User: The target is flagellar assembly factor FliW from Austwickia chelonae.

Target sequence: MTATAERTSATVHMPAGMVGFPESTEFSLVEIESGVYEMLSSQDDELGFVVITPEPYFPDYDPIIDKATAERLEITDPSDAVVLLVVNIGSEEEAPVANLLAPIIVNKATHTATQVVLGDQEWPLRATIPLG

Starting nanobody, numbered sequentially like the target: QVQLVQSGGGLVQAGGSLRLSCAASVRISSLLDIGWYRQAPGKQRELVADIHFLGGTNYADSGKGRFTISRDNAKNTVYLQMNRLKPEDTAVYYCHAYLYSGGRKEAWGQGTQVTVSS

Computed backbone of the complex, before any changes:
Amino acid sequence: MTATAERTSATVHMPAGMVGFPESTEFSLVEIESGVYEMLSSQDDELGFVVITPEPYFPDYDPIIDKATAERLEITDPSDAVVLLVVNIGSEEEAPVANLLAPIIVNKATHTATQVVLGDQEWPLRATIPLG
Amino acid sequence: QVQLVQSGGGLVQAGGSLRLSCAASVRISSLLDIGWYRQAPGKQRELVADIHFLGGTNYADSGKGRFTISRDNAKNTVYLQMNRLKPEDTAVYYCHAYLYSGGRKEAWGQGTQVTVSS
């Protein structure tokens, strides 16, 4: 839990759900700190994901989003989109890792998002988040 | 089942110091966050301080500048150092964590009484 009982949140609509959770389509994006969020299902109070923006941690990350995805999200300009990476903090002996292979792409204006598996690109599934 | 076992606390005169400890049954690096809440008689439970999985710390205004949260990952333990204690700090202090383990879950410690006499 963050430092306050009240957390800033925004809604995110994911019509195709998350990989492995196709029926979970409505989320709240709750800020932990700048660029670090929980993405909490409004449909299942036990389902959530930790997500981060890539820029502070992976400045060279440059995913290529296909035309079908951009059309589905109504993204015509890269500045209309936000990228979020799912974090796994449950690693037993390792620093947290981020999934660069399957980013979540969010349209900033519509708050509609999709998770895209970048199968033809060589981004890692488990990238160590640099802490310093 | 994550267990949080607290130690420390007790009676101290105003101006004194105490250190609270909370040992987790899992590696604290696998928790989303871990920290401390307190509840005084007749008041709602309130956050005191927490530390996130990326190392960021948050402090409630009531203890800011007097309280320091820290963690020792090798010992699976988080500490709350409380300095310049005031009678208003008298409360039951609870260790708390959020985690993802078969879903989003939370765990609470058993509570420890801190009493600050004038």
């Amino acid at each position: 839990m963050t430092a306050t009982a009240e957390r800033t949140s925004a809604t995110v609509h994911m019509p195709a759900g998350m990989v492995g959770f196709p029926e979970s389509t409505e989320f709240s994006l709750v800020e932990i700190e700048s660029g670090v969020y929980e993405m909490l299902s409004s449909q299942d109070d036990e389902l959530g994901f930790v997500v981060i923006t890539p820029e502070p941690y992976f400045p060279d990350y440059d995913p290529i989003i296909d035309k079908a995805t951009a059309e589905r999200l109504e993204i015509t300009d890269p500045s209309d989109a936000v990228v979020l990476l799912v974090v796994n903090i449950g690693s037993e002996e390792e620093a947290p890792v981020a999934n660069l292979l399957a980013p979540i792409i969010v349209n900033k204006a519509t708050h509609t998002a999709t998770q895209v598996v970048l199968g033809d690109q060589e981004w890692p599934l488990r990238a160590t988040i640099p802490l310093g | 089942q994550v267990q949080l076992v607290q130690s420390g606390g007790g009676l101290v005169q105003a101006g004194g110091s105490l250190r609270l400890s909370c040992a987790a049954s899992v590696r604290i690096s696998s928790l989303l966050d871990i920290g401390w809440y307190r509840q005084a008689p007749g008041k709602q439970r309130e956050l005191v301080a927490d530390i996130h999985f990326l190392g960021g710390t948050n402090y409630a205004d009531s203890g800011k500048g007097r309280f320091t949260i820290s963690r020792d990952n090798a010992k699976n333990t988080v500490y709350l150092q409380m300095n310049r204690l005031k009678p208003e700090d008298t409360a039951v202090y609870y260790c708390h964590a959020y985690l993802y383990s078969g879903g989003r879950k939370e765990a609470w410690g058993q509570g420890t009484q801190v009493t600050v006499s004038s």

Advisor: All structures and effects on binding here are computed rather than measured, so they may be mistaken.

User: What does D50G+L54Y do to the nanobody? In CDR2, Asp50 grazes the target's Ala3, while Leu54 packs against its Val36, Tyr57, Ile129 and Leu131.

Advisor: The variant is predicted to bind far worse, with no reliable pose. Tyrosine may crowd that hydrophobic patch, or glycine may loosen the backbone; the two effects can't be separated.

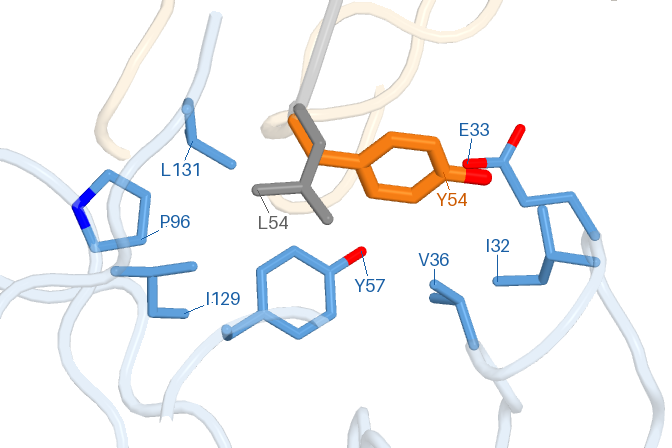
L54Y near target Val36, Tyr57, Ile129 and Leu131, with the old side chain gray, the new one orange and target residues blue. In every panel, a dashed line is a polar contact in that particular model; the text counts only contacts that most of the models share.

User: What about F53M+G56P, also in CDR2? Phe53 sits against the target's Val50, Val87, Ile89 and Pro96, and Gly56 brushes its Glu33.

Advisor: Predicted binding is much worse, and no trustworthy complex emerges. Methionine removes a ring from a hydrophobic cluster, and proline may distort the loop.

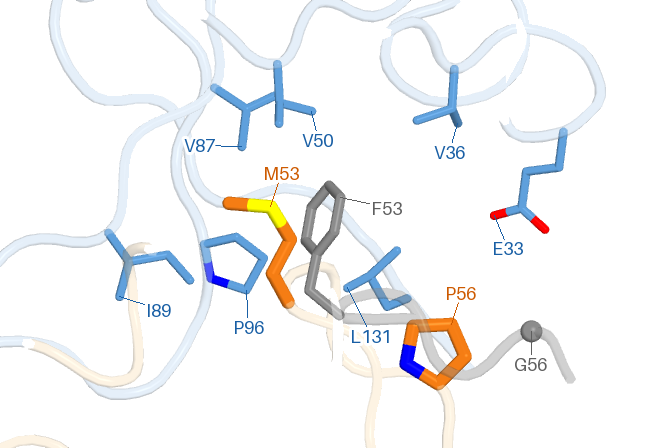
F53M+G56P with target Glu33, Val50, Val87, Ile89 and Pro96.

User: In CDR3, Tyr98 just reaches target Met1, while Tyr100 hydrogen-bonds to target Glu38 and rests on Gly48 and Val50. How does Y98E+Y100D fare?

Advisor: It is predicted to bind far worse and finds no dependable pose. Two new carboxylates near the target's Glu38 would plausibly repel it, besides costing aromatic packing.

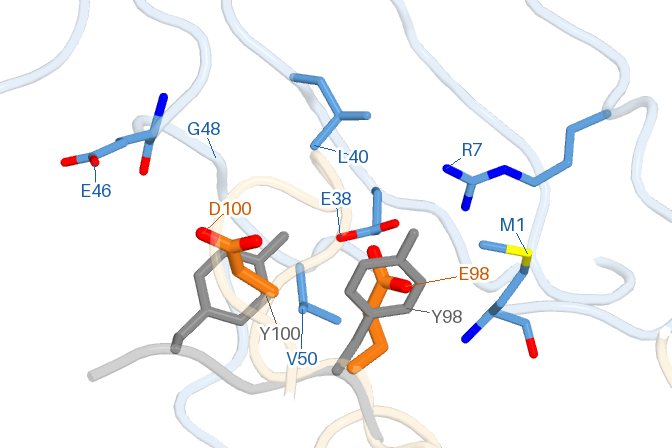
Y98E+Y100D laid onto the incumbent's pose, near target Met1, Glu38, Gly48 and Val50.

User: And F53M alone, replacing the ring that meets target Val50, Val87, Ile89 and Pro96?

Advisor: That is enough for much worse predicted binding, with the placement uncertain. Methionine is hydrophobic too, so this cluster probably needs phenylalanine's broad, rigid shape.

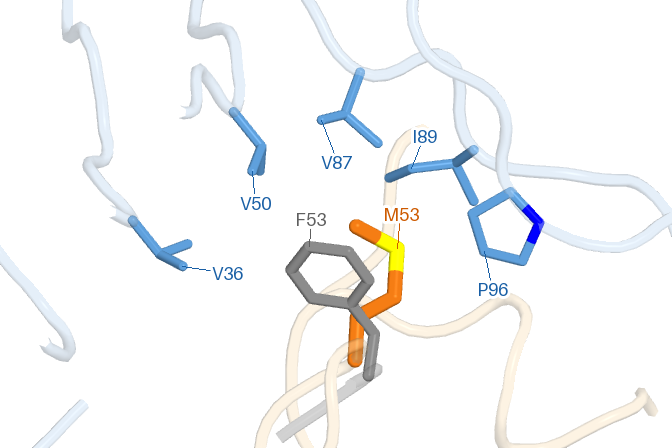
F53M among target Val50, Val87, Ile89 and Pro96.

User: Y100F removes the hydroxyl from the residue that bonds to target Glu38 and lies over Gly48 and Val50. What happens?

Advisor: The variant is predicted to bind far worse, without a credible pose. Since the ring remains, the hydrogen bond to Glu38 is probably important.

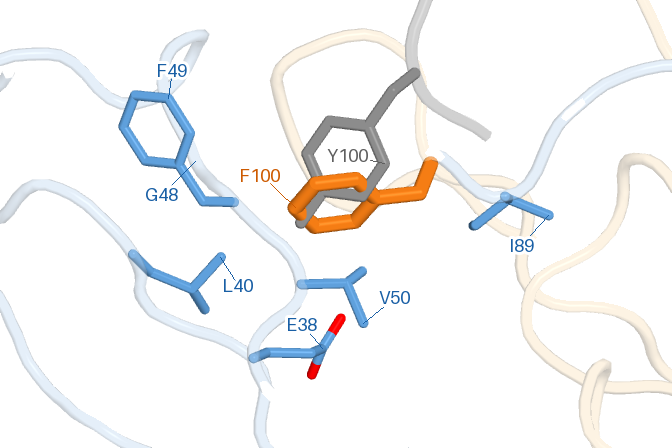
Y100F beside target Glu38, Gly48 and Val50.

User: What does G56Y do, where the glycine only skims target Glu33?

Advisor: Binding is predicted to be much worse, and no firm pose appears. That faint contact doesn't explain it; the CDR2 turn may need glycine's flexibility or small size.

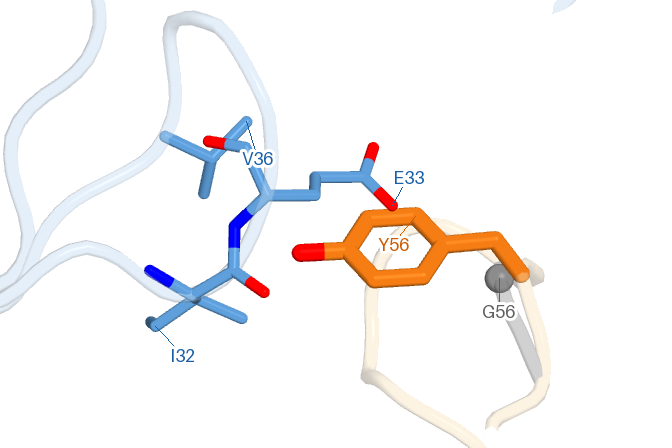
G56Y laid onto the incumbent's pose, near target Ile32, Glu33 and Val36.

User: His96, at the base of CDR3, has no consistent contact with the target. How about H96Y?

Advisor: It too is predicted to bind far worse, with no reliable placement. The contacts offer no explanation, though a larger ring might disturb the loop's support.

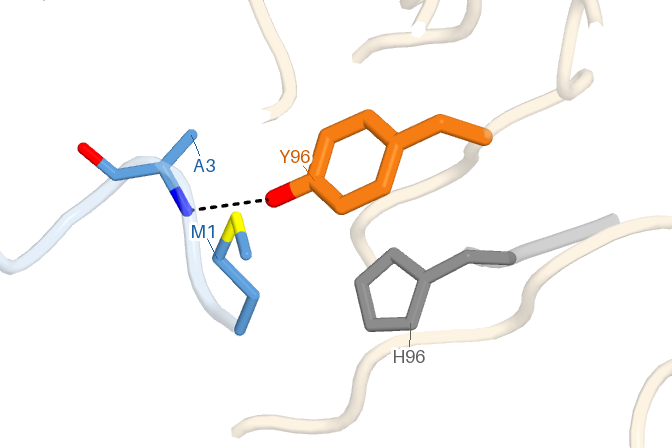
H96Y with target Met1 and Ala3.

User: His52 in CDR2 leans on target Ile32. What comes of H52N?

Advisor: This variant is predicted to bind better and replaces the starting design as the incumbent. Asn52 keeps the Ile32 contact and adds a hydrogen bond to target Glu33, which its compact amide seems well placed to reach.

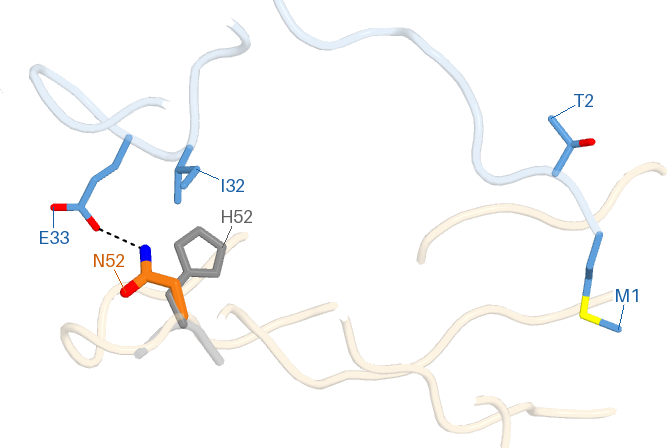
H52N beside target Ile32 and Glu33.

User: In CDR1, Arg27 touches target Glu92 and hydrogen-bonds to its backbone, while Leu32 packs against target Ile32, Glu38 and Ile89. What about R27T+L32N?

Advisor: Predicted binding is far worse than the incumbent's, with no convincing pose. Threonine lacks arginine's reach and charge, and asparagine puts a polar group between two isoleucines. Either could be responsible.

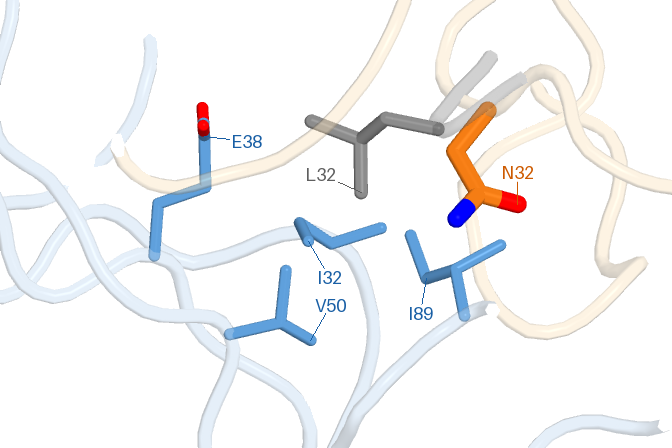
L32N laid onto the incumbent's pose, among target Ile32, Glu38, Val50 and Ile89.

User: Gly102 in CDR3 lightly touches target Glu46. How does G102R do?

Advisor: It is predicted to bind much worse, and its pose is unresolved. Despite the nearby acid, the loop may not accommodate a long side chain here.

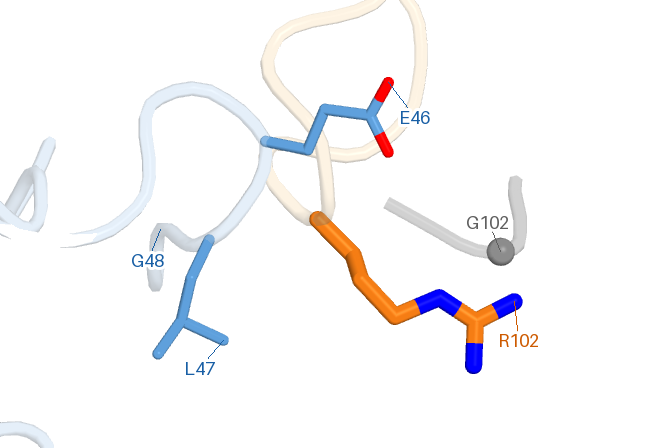
G102R laid onto the incumbent's pose, near target Glu46, Leu47 and Gly48.

User: And Y98R+G102A? The incumbent's Tyr98 grazes target Ala3, and Gly102 grazes target Glu46.

Advisor: The pair is predicted to bind worse. Arg98 forms a salt bridge with target Glu38 but sits close to the like-charged target Arg7, while Ala102 still brushes Glu46. The binder's Tyr100 loses its Glu38 bond and Gly48 packing, and its Arg104 loses a backbone bond to Glu46. The new bridge apparently can't offset those costs, whichever mutation causes them.

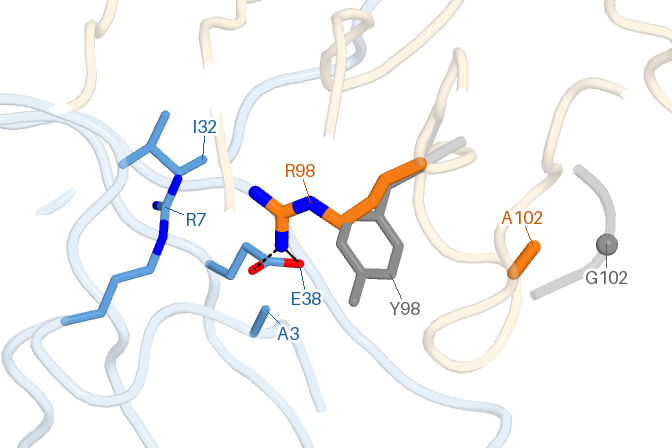
Y98R+G102A with target Ala3, Arg7, Ile32 and Glu38.

User: What about D50S+Y98V? Asp50 now has a salt bridge to target Arg7, and Tyr98 only skims target Ala3.

Advisor: Predicted binding is better, and both mutations join the incumbent. Ser50 has no lasting contact, Val98 brushes target Glu38, and the binder's Leu32 gains packing on target Val50. Smaller side chains may let the surfaces settle together despite the lost bridge, though neither earns the credit alone.

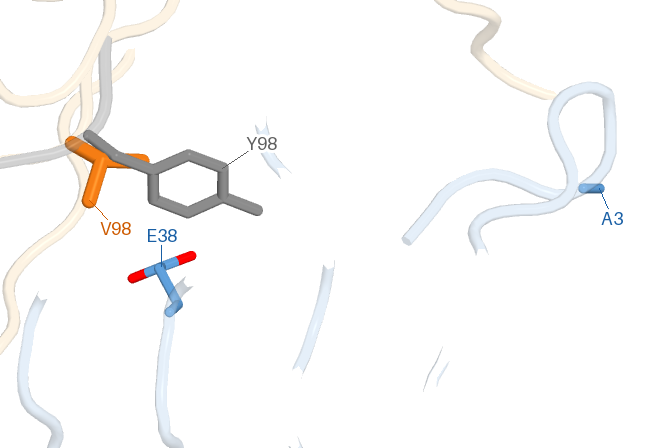
Y98V near target Ala3 and Glu38.

User: Asp33 in CDR1 makes no regular contact with the target. What does D33L do?

Advisor: The variant is predicted to bind better, so Leu33 stays. It lightly touches target Arg7 and Ile32, and the binder's Arg27 gains a salt bridge with target Glu92. Shedding an unpaired charge near an acidic, partly hydrophobic surface may be what helps.

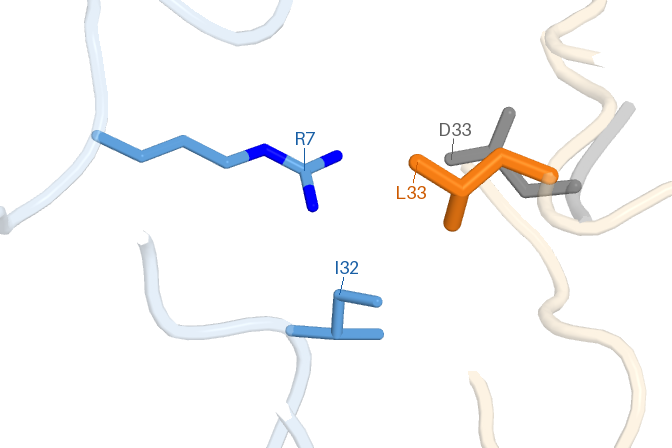
D33L beside target Arg7 and Ile32.

User: Tyr100 now bonds to target Glu38 and packs against it, Gly48, Phe49 and Val50. How does Y100H compare?

Advisor: It is predicted to bind far worse. His100 keeps the hydrogen bond but loses Phe49. The binder's Leu33 and Leu54 gain packing, while its Asn52 leaves target Ile32 and its Arg104 loses the backbone bond to target Glu46. Taken with Y100F, this suggests the site needs both tyrosine's hydroxyl and its larger ring.

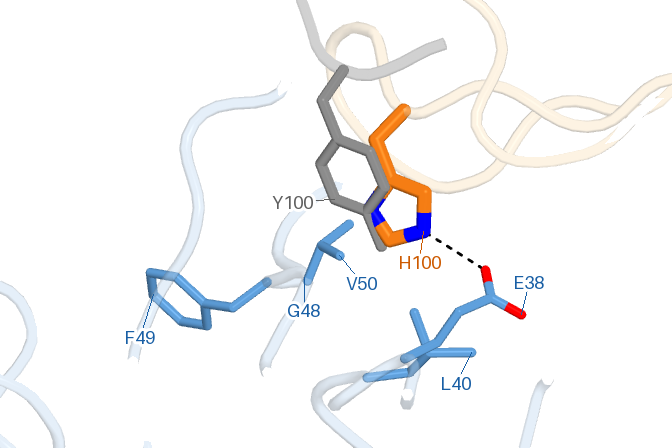
Y100H with target Glu38, Gly48, Phe49 and Val50.

User: Arg104 in CDR3 has a salt bridge to target Glu38, packing on Leu40 and a backbone hydrogen bond to Glu46. What about R104H?

Advisor: Much worse binding is predicted, and the pose shifts. His104 touches Leu40 and hydrogen-bonds to Glu38, but the salt bridge and backbone bond disappear, as does the bond from the binder's Tyr100 to Glu38. Histidine, shorter and mostly neutral, probably can't hold this arrangement together.

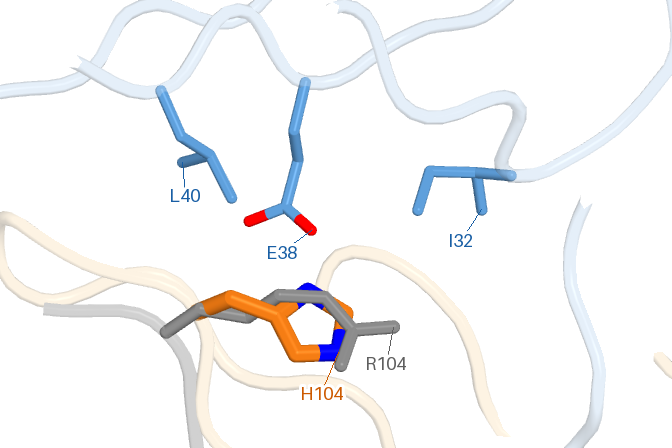
R104H near target Ile32, Glu38 and Leu40, with the old binder laid onto the new pose.

User: Ser50 has no stable target contact, and Val98 just reaches target Glu38. How does S50E+V98I fare?

Advisor: This one is predicted to bind better and becomes the incumbent. Glu50 restores a salt bridge to target Arg7, while Ile98 still only brushes Glu38. In the framework, Tyr37 gains packing on target Ala5, and Arg45 gains packing on target Ala3 and a backbone bond to Thr4. Glutamate's reach may help secure the target's N-terminal segment, though isoleucine could contribute too.

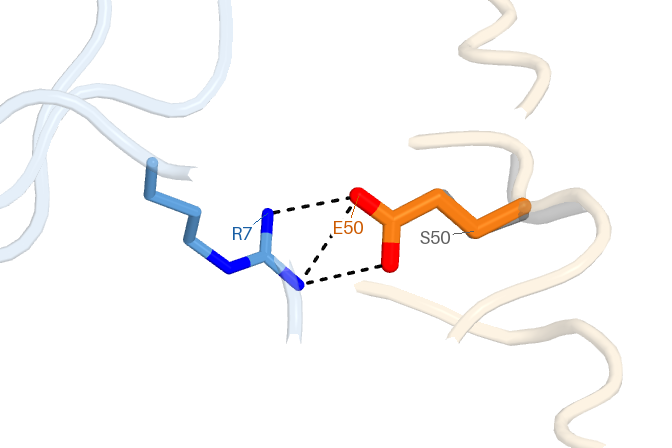
S50E facing target Arg7.

User: And L31M+L33H in CDR1? Leu31 skims target Ile89, and Leu33 skims target Arg7 and Ile32.

Advisor: The variant is predicted to bind worse. Met31 still grazes Ile89, but His33 reaches only Arg7. Despite some new packing elsewhere, the binder's Leu47 loses its hold on target Thr4 and Ala5, and its Tyr100 loses target Phe49. A polar ring may suit position 33 less well than leucine, but methionine's share is unknown.

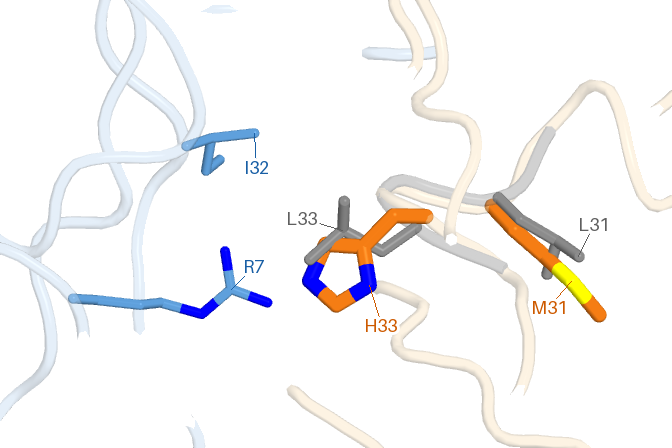
L31M+L33H with target Arg7 and Ile32.

User: What does L32N+Y100F do? Leu32 packs against target Ile32, Glu38, Val50 and Ile89, while Tyr100 bonds to Glu38 and covers Gly48, Phe49 and Val50.

Advisor: Predicted binding is far worse. Asn32 retains only Ile89, and Phe100 keeps its packing without the hydrogen bond. Both losses plausibly matter, but Y100F already does comparable harm alone, so asparagine's cost remains uncertain.

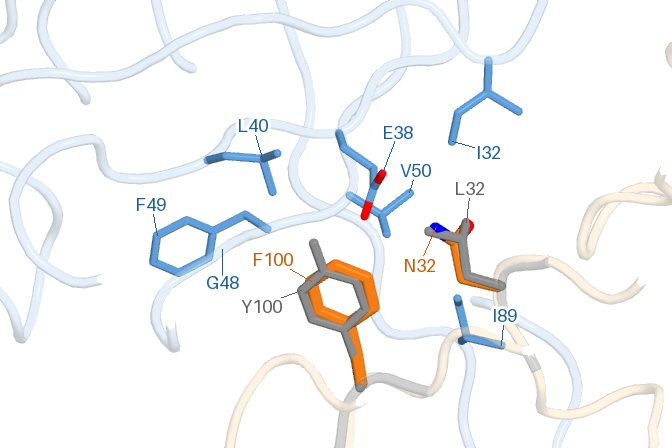
L32N+Y100F among target Ile32, Glu38, Gly48, Phe49, Val50 and Ile89.

User: Which design is best overall?

Advisor: The incumbent carrying D33L+D50E+H52N+Y98I relative to the start. It is predicted to bind far better than the starting nanobody, with a confidently modelled interface.

Its sequence: QVQLVQSGGGLVQAGGSLRLSCAASVRISSLLLIGWYRQAPGKQRELVAEINFLGGTNYADSGKGRFTISRDNAKNTVYLQMNRLKPEDTAVYYCHAILYSGGRKEAWGQGTQVTVSS

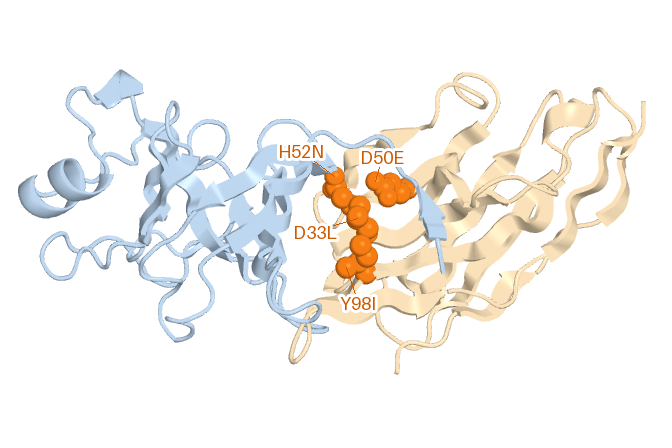
The final complex, with the target pale blue, the binder pale orange and side chains that differ from the start as orange spheres.

User: What does this target want from a binder?

Advisor: The predictions favor hydrophobic packing combined with well-placed polar partners. The binder's Phe53 supplies a rigid ring for target Val50, Val87, Ile89 and Pro96, with Leu32 covering nonpolar surface alongside. Target Glu38 is best served by both Tyr100, with its ring and hydroxyl, and the long, positive Arg104.

Around that core, they favor a small amide at binder position 52 for target Glu33, and leucine at 33. With less direct evidence, they also favor Arg27 for target Glu92, Glu50 for target Arg7, and an aliphatic residue at 98. The binder's framework residues Tyr37, Arg45, Leu47 and Trp108 hold the target's Ala3 to Ala5 in the model, though no variant tests them.

The predictions argue against replacing the binder's Phe53, Tyr100 or Arg104 even with similar residues, putting bulk at Gly56 or Gly102, or enlarging His96. On evidence from paired mutations only, they also disfavor a charge at 98, tyrosine at 54 and a polar side chain at 32.